# Minibinder design review: Carrier domain-containing protein

The target is a bacterial Carrier domain-containing protein.

Target sequence: MHNLTTDSVLDELQPIFQEALDKPNLTVTLSSNAMNTPDWDSLAHIEIIEMVERHYKIKFGLGELQDLKDVNDLVKLTIEKVAKL

Starting minibinder: SLSRKERRIKLYKKIIKIFEEAKEKGIDQLKKESEDKIRDIFTVYQDLAYDNPEFRKDPKEDIELKIPKMIEILKKRLEEVEKQ

The predicted pose of the binder on its target:
Amino acid sequence: MHNLTTDSVLDELQPIFQEALDKPNLTVTLSSNAMNTPDWDSLAHIEIIEMVERHYKIKFGLGELQDLKDVNDLVKLTIEKVAKL
Amino acid sequence: SLSRKERRIKLYKKIIKIFEEAKEKGIDQLKKESEDKIRDIFTVYQDLAYDNPEFRKDPKEDIELKIPKMIEILKKRLEEVEKQ
């Protein structure tokens, strides 16, 4: 199993968010969300989720995504999904 | 590689097609065929509901009744992106 931690996943999310939002200098934190991160709309959200799924080879379910409030939730869910592979 | 504009145009077209399928078949039937499509519908619905207070007036209202208006909004947004 990969040694996934909150910090390691957060680090791997940086280039995903930077590309999806076209913001090469962006740094997201665990508290980042669509309301406090410019240009993070529904289309960007769909791209980010697909990029995360491709990177970790996982699939998120509908209910799981609807419960996400911030990057912290995304990180925790990602770790959980990878652990169940 | 595609620019952000090109990726967004492709994604708008994909999303509009998914909403049109939901209008034709209904949400329940589409869900049986593809969870990914339903996932995308609800992500977009959540965003549109934030921008359009009339969608929030009755939070228990069936999303299917709102699909035609959502398609109208999405097509207008696509047209705006294509003109940039």

All structures and binding outcomes here are computational predictions, and none has been measured.

## Helix 1 and its surroundings

Step 1. Once R4D/Y12R is made in the starting design, the first parent, the predicted interaction weakens. Binder R4 hydrogen-bonds to the backbone of target A20 and D39; aspartate loses both bonds and puts a negative charge beside target D22. Binder R12 still lies against target L43, as the tyrosine does. The charge reversal is a plausible cause, though the two swaps are not separated.

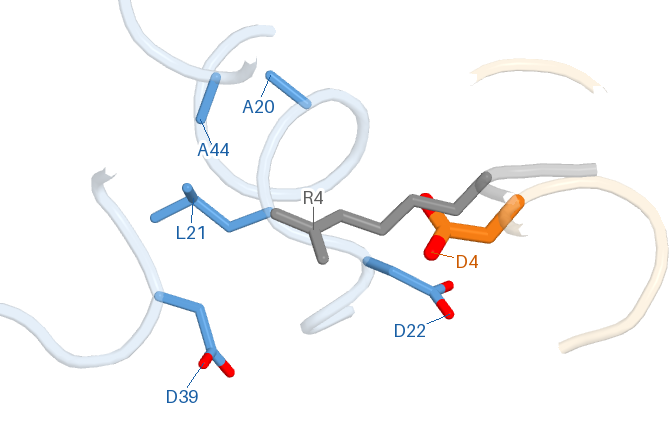
R4D near target A20, L21, D22 and D39, with the old side chain gray, the new one orange and target residues blue. These views use one predicted model apiece and draw its polar contacts as dashes; some don't hold up in repeat predictions, and the text doesn't count them.

Step 2. R8H/L11M renders the binder far less potent in the prediction. Binder M11 keeps the leucine's contacts with target L43 and I46, but the shorter, largely neutral H8 loses the salt bridge to target D41 and only grazes L43. Binder R4 also loses its backbone bonds, suggesting that R8 helps seat this end of the helix.

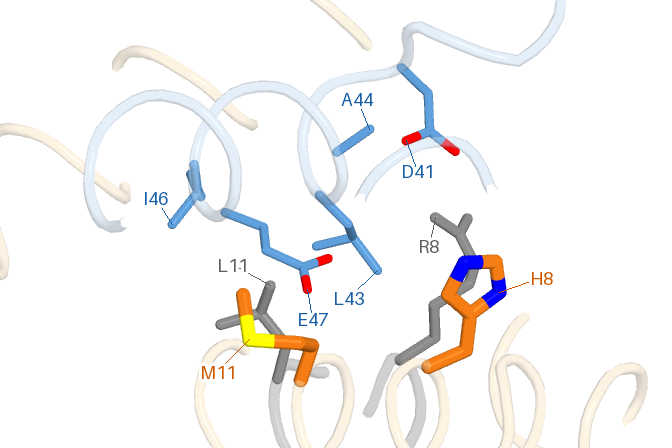
R8H and L11M beside target D41, L43 and I46.

Step 3. For L11I/D47H, the computed verdict is detrimental. Binder I11 keeps target L43 but exchanges I46 for E47. On helix 3, binder H47 rests against target D41, S42 and H45, without the aspartate's hydrogen bond to S42, and binder T43 loses S42 too. The broader contact may not repay the disturbed fit around that serine.

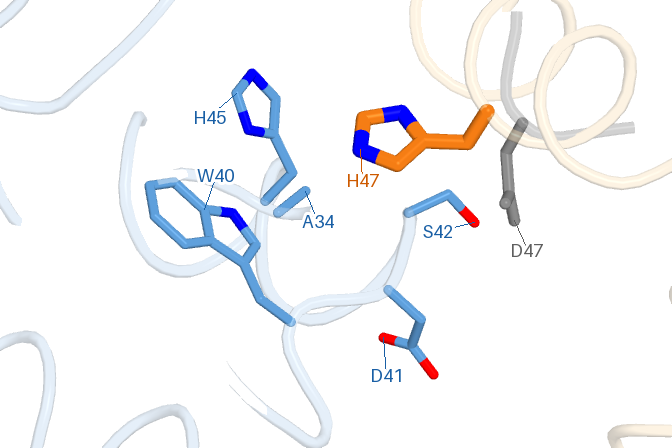
D47H with target D41, S42 and H45.

Step 4. Relative to the parent, R7Y/L11S is predicted to disfavor complex formation. Binder R7 bonds to the backbone of target E19 and pairs with E47, whereas tyrosine merely leans on E47. The small, polar binder S11 hardly reaches target L43. A charge pair and hydrophobic cover disappear together, and either loss could matter.

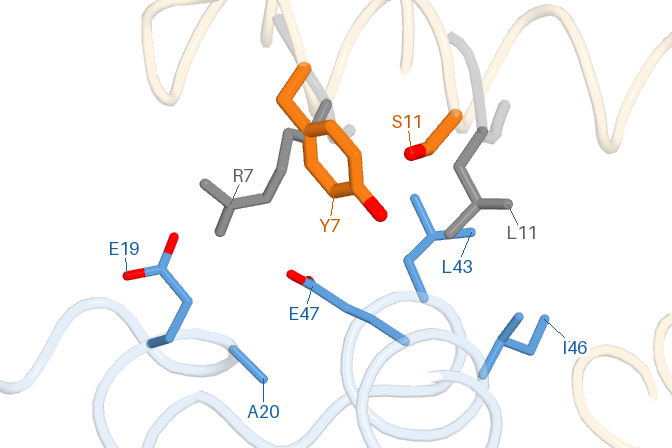
R7Y and L11S opposite target E19, L43, I46 and E47.

Step 5. With R4Y/L48Y in place, the modelled interaction is strengthened. Binder Y4 gives up the arginine's backbone bonds but stays against target L21 and D22, a surface its flat ring may suit. Binder L11 moves from target I46 to E47, while binder position 48 has no stable contact before or after. The contacts do not clearly explain the gain. Both swaps enter the parent.

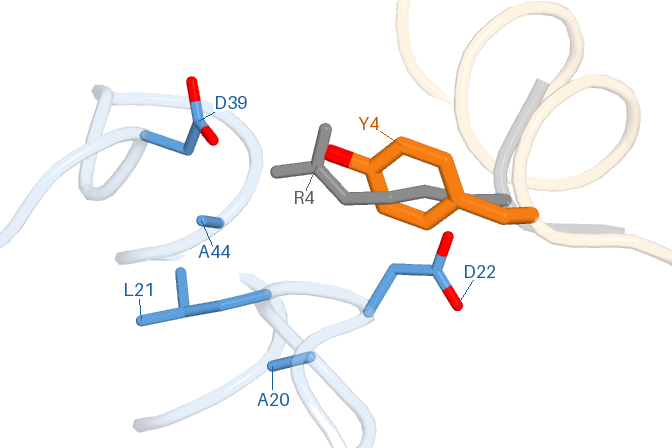
R4Y beside target L21 and D22.

## The helix 1 and helix 3 faces, from target E19 to L62

Step 6. R7K/D40F makes the binder much less potent by prediction. Binder K7 forms a salt bridge with target E19, replacing the arginine's bond to that backbone and its pairing with E47. Binder F40 covers target I46 and E50, removing a like-charge encounter but setting a nonpolar ring against a carboxylate. Either swap could be costly.

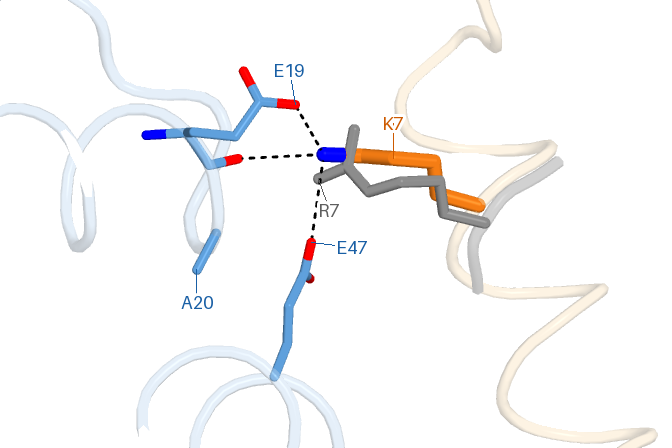
R7K with target E19, A20 and E47.

Step 7. The computed verdict on I38T/F42W is inconsequential, and the parent stays. Binder W42 rests on target L62 just as phenylalanine does, and binder position 38 only brushes L62 with either side chain. The larger ring finds no new partner, which may be why it adds nothing.

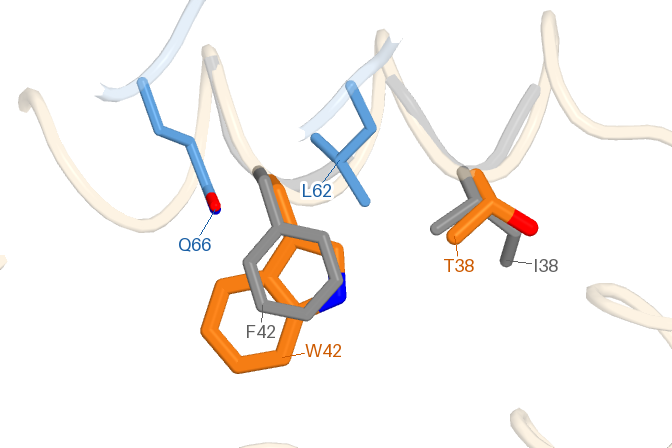
I38T and F42W near target L62 and Q66.

Step 8. Against the parent, L11I/D40E seems to disfavor the modelled complex. Binder I11 retains target L43 and E47, and binder E40 still touches target I46 close to the negative E50. The unchanged contacts leave the loss unexplained, though isoleucine's branching is generally less comfortable in a helix.

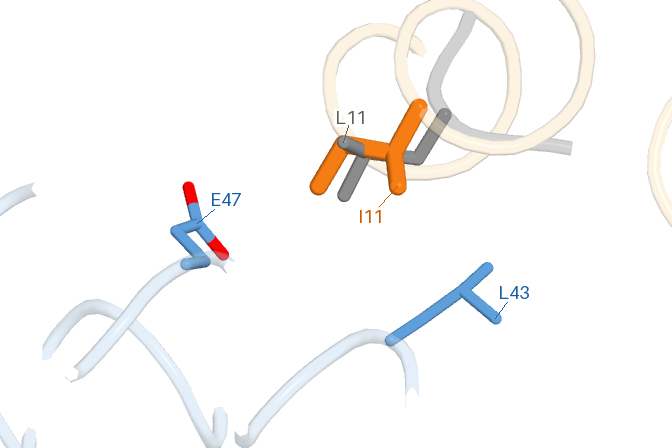
L11I against target L43 and E47.

Step 9. Once K14R/Q46M is made, predicted binding strengthens. Binder R14 keeps the salt bridge to target E50, perhaps with better geometry from its broad guanidinium group. Binder M46 drops the glutamine's faint contact with target Q66. Elsewhere, binder L11 loses target E47 and binder D47 loses its hydrogen bond to target S42, so added contacts cannot account for the result. Both swaps carry forward.

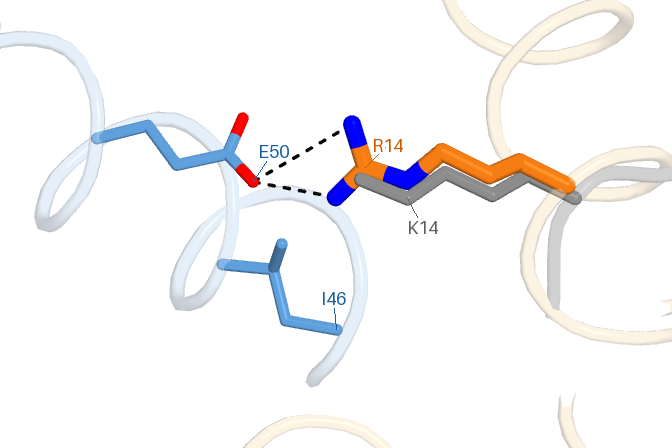
K14R near target I46 and E50.

## Helix 3 opposite target I46

Step 10. D40F/T43H leaves the binder with far lower predicted potency. Binder F40 again meets target I46 and E50, while binder H43 keeps the threonine's partners, target S42, H45 and I46. Two larger side chains a helical turn apart may crowd this patch.

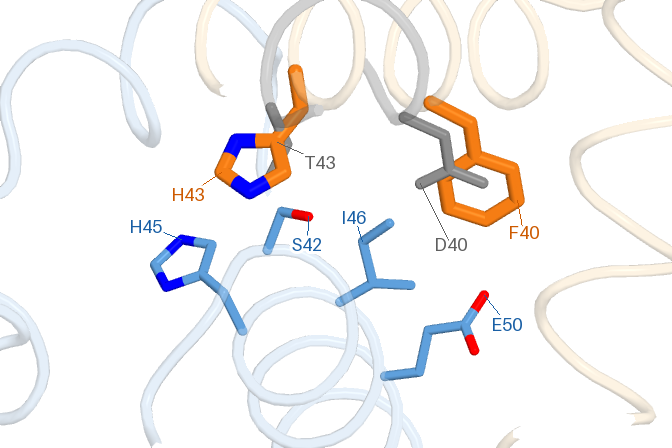
D40F and T43H facing target S42, H45, I46 and E50.

Step 11. R8L/D40I is computed to be detrimental. Binder I40 keeps target I46 and removes the like charge near E50, but binder L8 forfeits the salt bridge to target D41 and most of its hold on L43. As in step 2, losing R8 may be the cost, although it is again not tested alone.

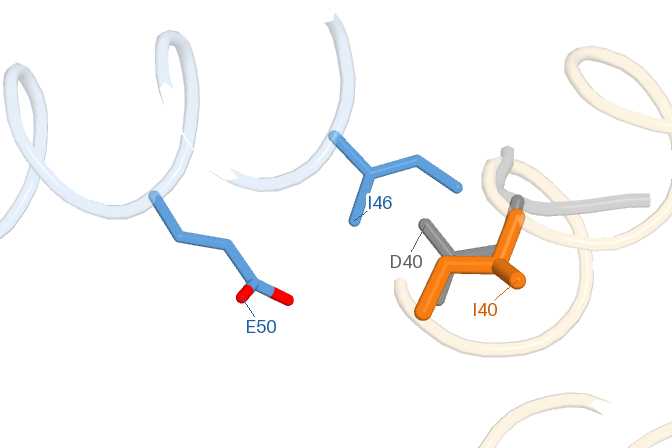
D40I beside target I46 and E50.

Step 12. Compared with the parent, D40F/A49G strongly disfavors the predicted complex. Binder F40 lies on target I46 and E50, and binder D47 regains its bond to target S42 without rescuing the design. Binder position 49 makes no lasting contact either way, though glycine could loosen the helix.

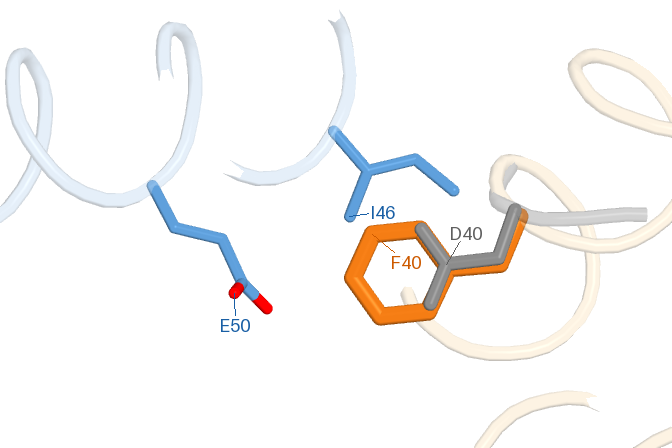
D40F with target I46 and E50.

Step 13. With D40F/Y45M, the modelled interaction is severely undermined. Neither tyrosine nor methionine at binder position 45 steadily engages the target, while binder F40 again adds target E50 to the aspartate's contact with I46. Large losses with different companions increasingly implicate the phenylalanine, possibly because it screens E50 from water.

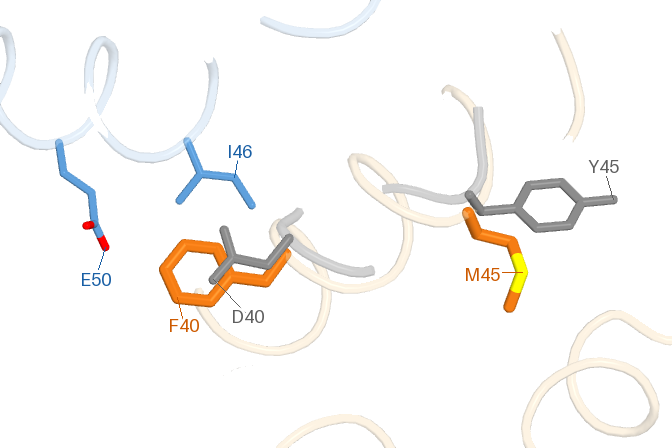
D40F and Y45M, shown with target I46 and E50.

Step 14. D40F/V44A is expected to render the binder far less potent. Binder A44 loses the valine's light touch on target I46, and binder R39 loses target L62. Here F40 contacts only target I46, so covering E50 cannot be the whole explanation. A poor fit for the bulky ring is the more general inference.

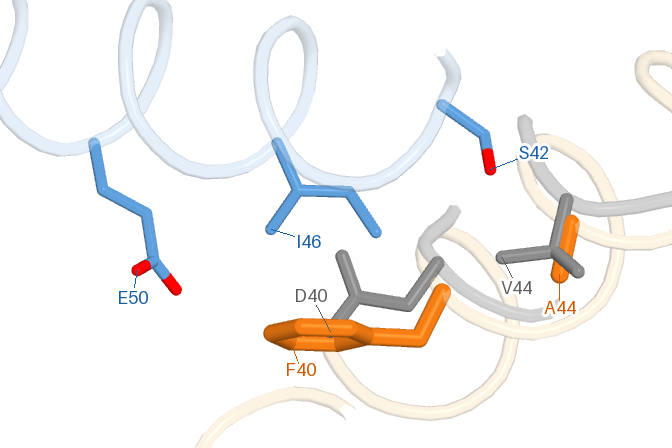
D40F and V44A near target S42, I46 and E50.

Step 15. The predicted verdict on V44A/R77E is detrimental. Binder A44 again skims target S42 but no longer I46, and binder position 77, on helix 5, has no persistent target contact. Thinner packing could be responsible, as could added negative charge on a binder facing an acidic surface.

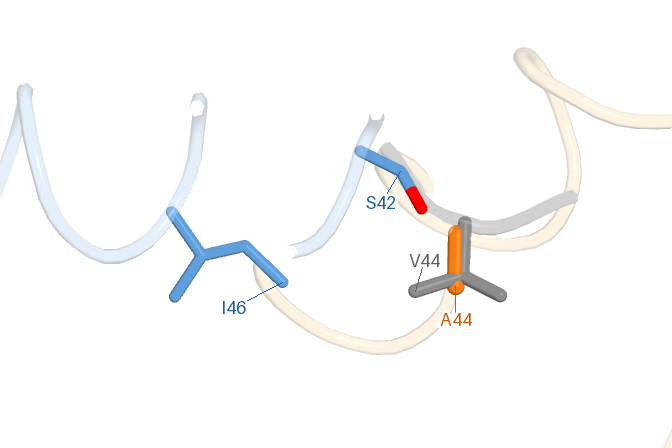
V44A beside target S42 and I46.

## Around target E50, E53 and K59

Step 16. Relative to the parent, S34D/D40F appears to disfavor binding in the prediction. The pose shifts, and binder F40 now sits among target H45, I46, I49 and L65, while binder position 34 remains without a steady partner. Binder D36 and R39 lose their salt bridges to target K59 and E53, as binder E33 and K37 pair with target K59 and E50. The ring's more hydrophobic setting apparently does not make up for the rearrangement.

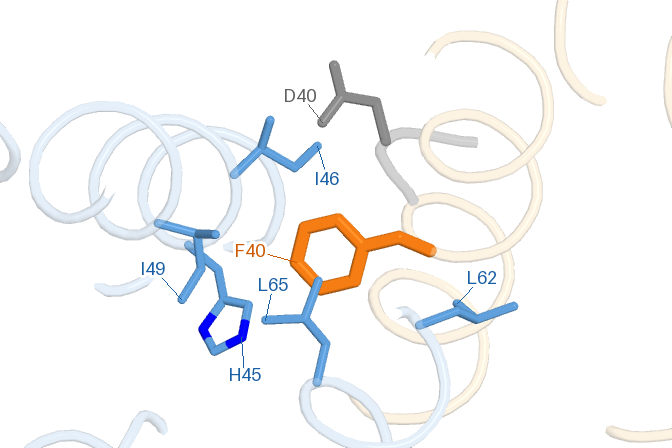
D40F among target H45, I46, I49 and L65, with the old binder overlaid on the new pose.

Step 17. Once L11F/D36E is made, the computed interaction weakens. Binder F11 keeps target L43 and adds E47. Binder E36 loses the aspartate's salt bridge to target K59 and lies near target E50 and E53 instead. The longer acid probably trades attraction for repulsion, though the ring at position 11 may contribute.

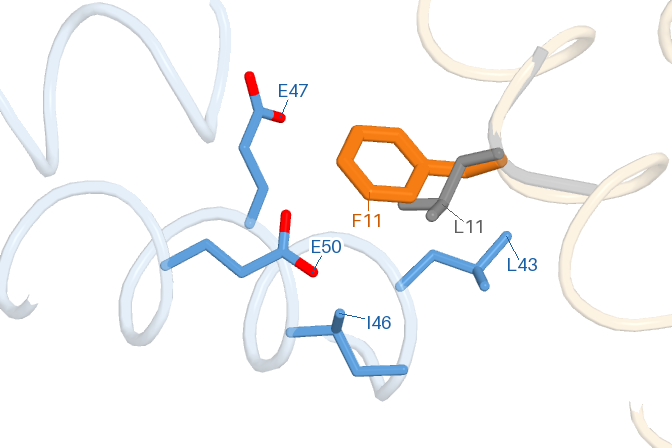
L11F with target L43, I46, E47 and E50.

## The whole interface

The best design is the parent from step 9, carrying R4Y/K14R/Q46M/L48Y. It is predicted to bind better than the start, and its interface is modelled with confidence.

Final sequence: SLSYKERRIKLYKRIIKIFEEAKEKGIDQLKKESEDKIRDIFTVYMDYAYDNPEFRKDPKEDIELKIPKMIEILKKRLEEVEKQ

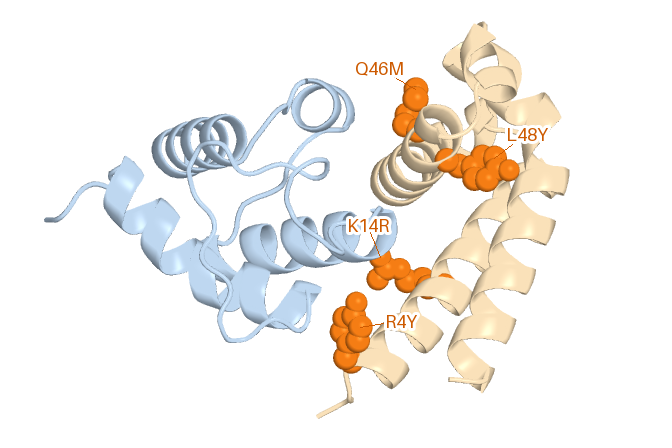
The final complex, with the target pale blue, the binder pale orange and side chains changed from the start as orange spheres.

The predictions favor a binder that covers target L43, I46 and L62 and matches the charges around them. On binder helix 1, that means long, positive side chains: R7 for target E47 and the E19 backbone, R8 for D41, and R14 for E50. Binder L11 and Y12 supply hydrophobic cover for target L43, and the aromatic Y4 rests on target D22. Y4 and R14 arrive together with Y48 and M46 respectively, so the gains belong to the pairs.

On binder helix 3, the favored arrangement has a short acid, D36, for target K59, and R39 reaching target E53, the F60 backbone, L62 and L65. Compact binder residues D40, T43 and D47 line target S42, H45 and I46. An aromatic at binder position 42 covers target L62, with tryptophan apparently tolerated.

The predictions argue most strongly against phenylalanine at binder position 40, even though the aspartate there sits near a like charge. With less certainty, since every swap has a companion, they also discourage replacing binder R7, R8 or L11, placing an acid at position 4, lengthening D36 or D40, putting histidine at 43 or 47, and trimming V44.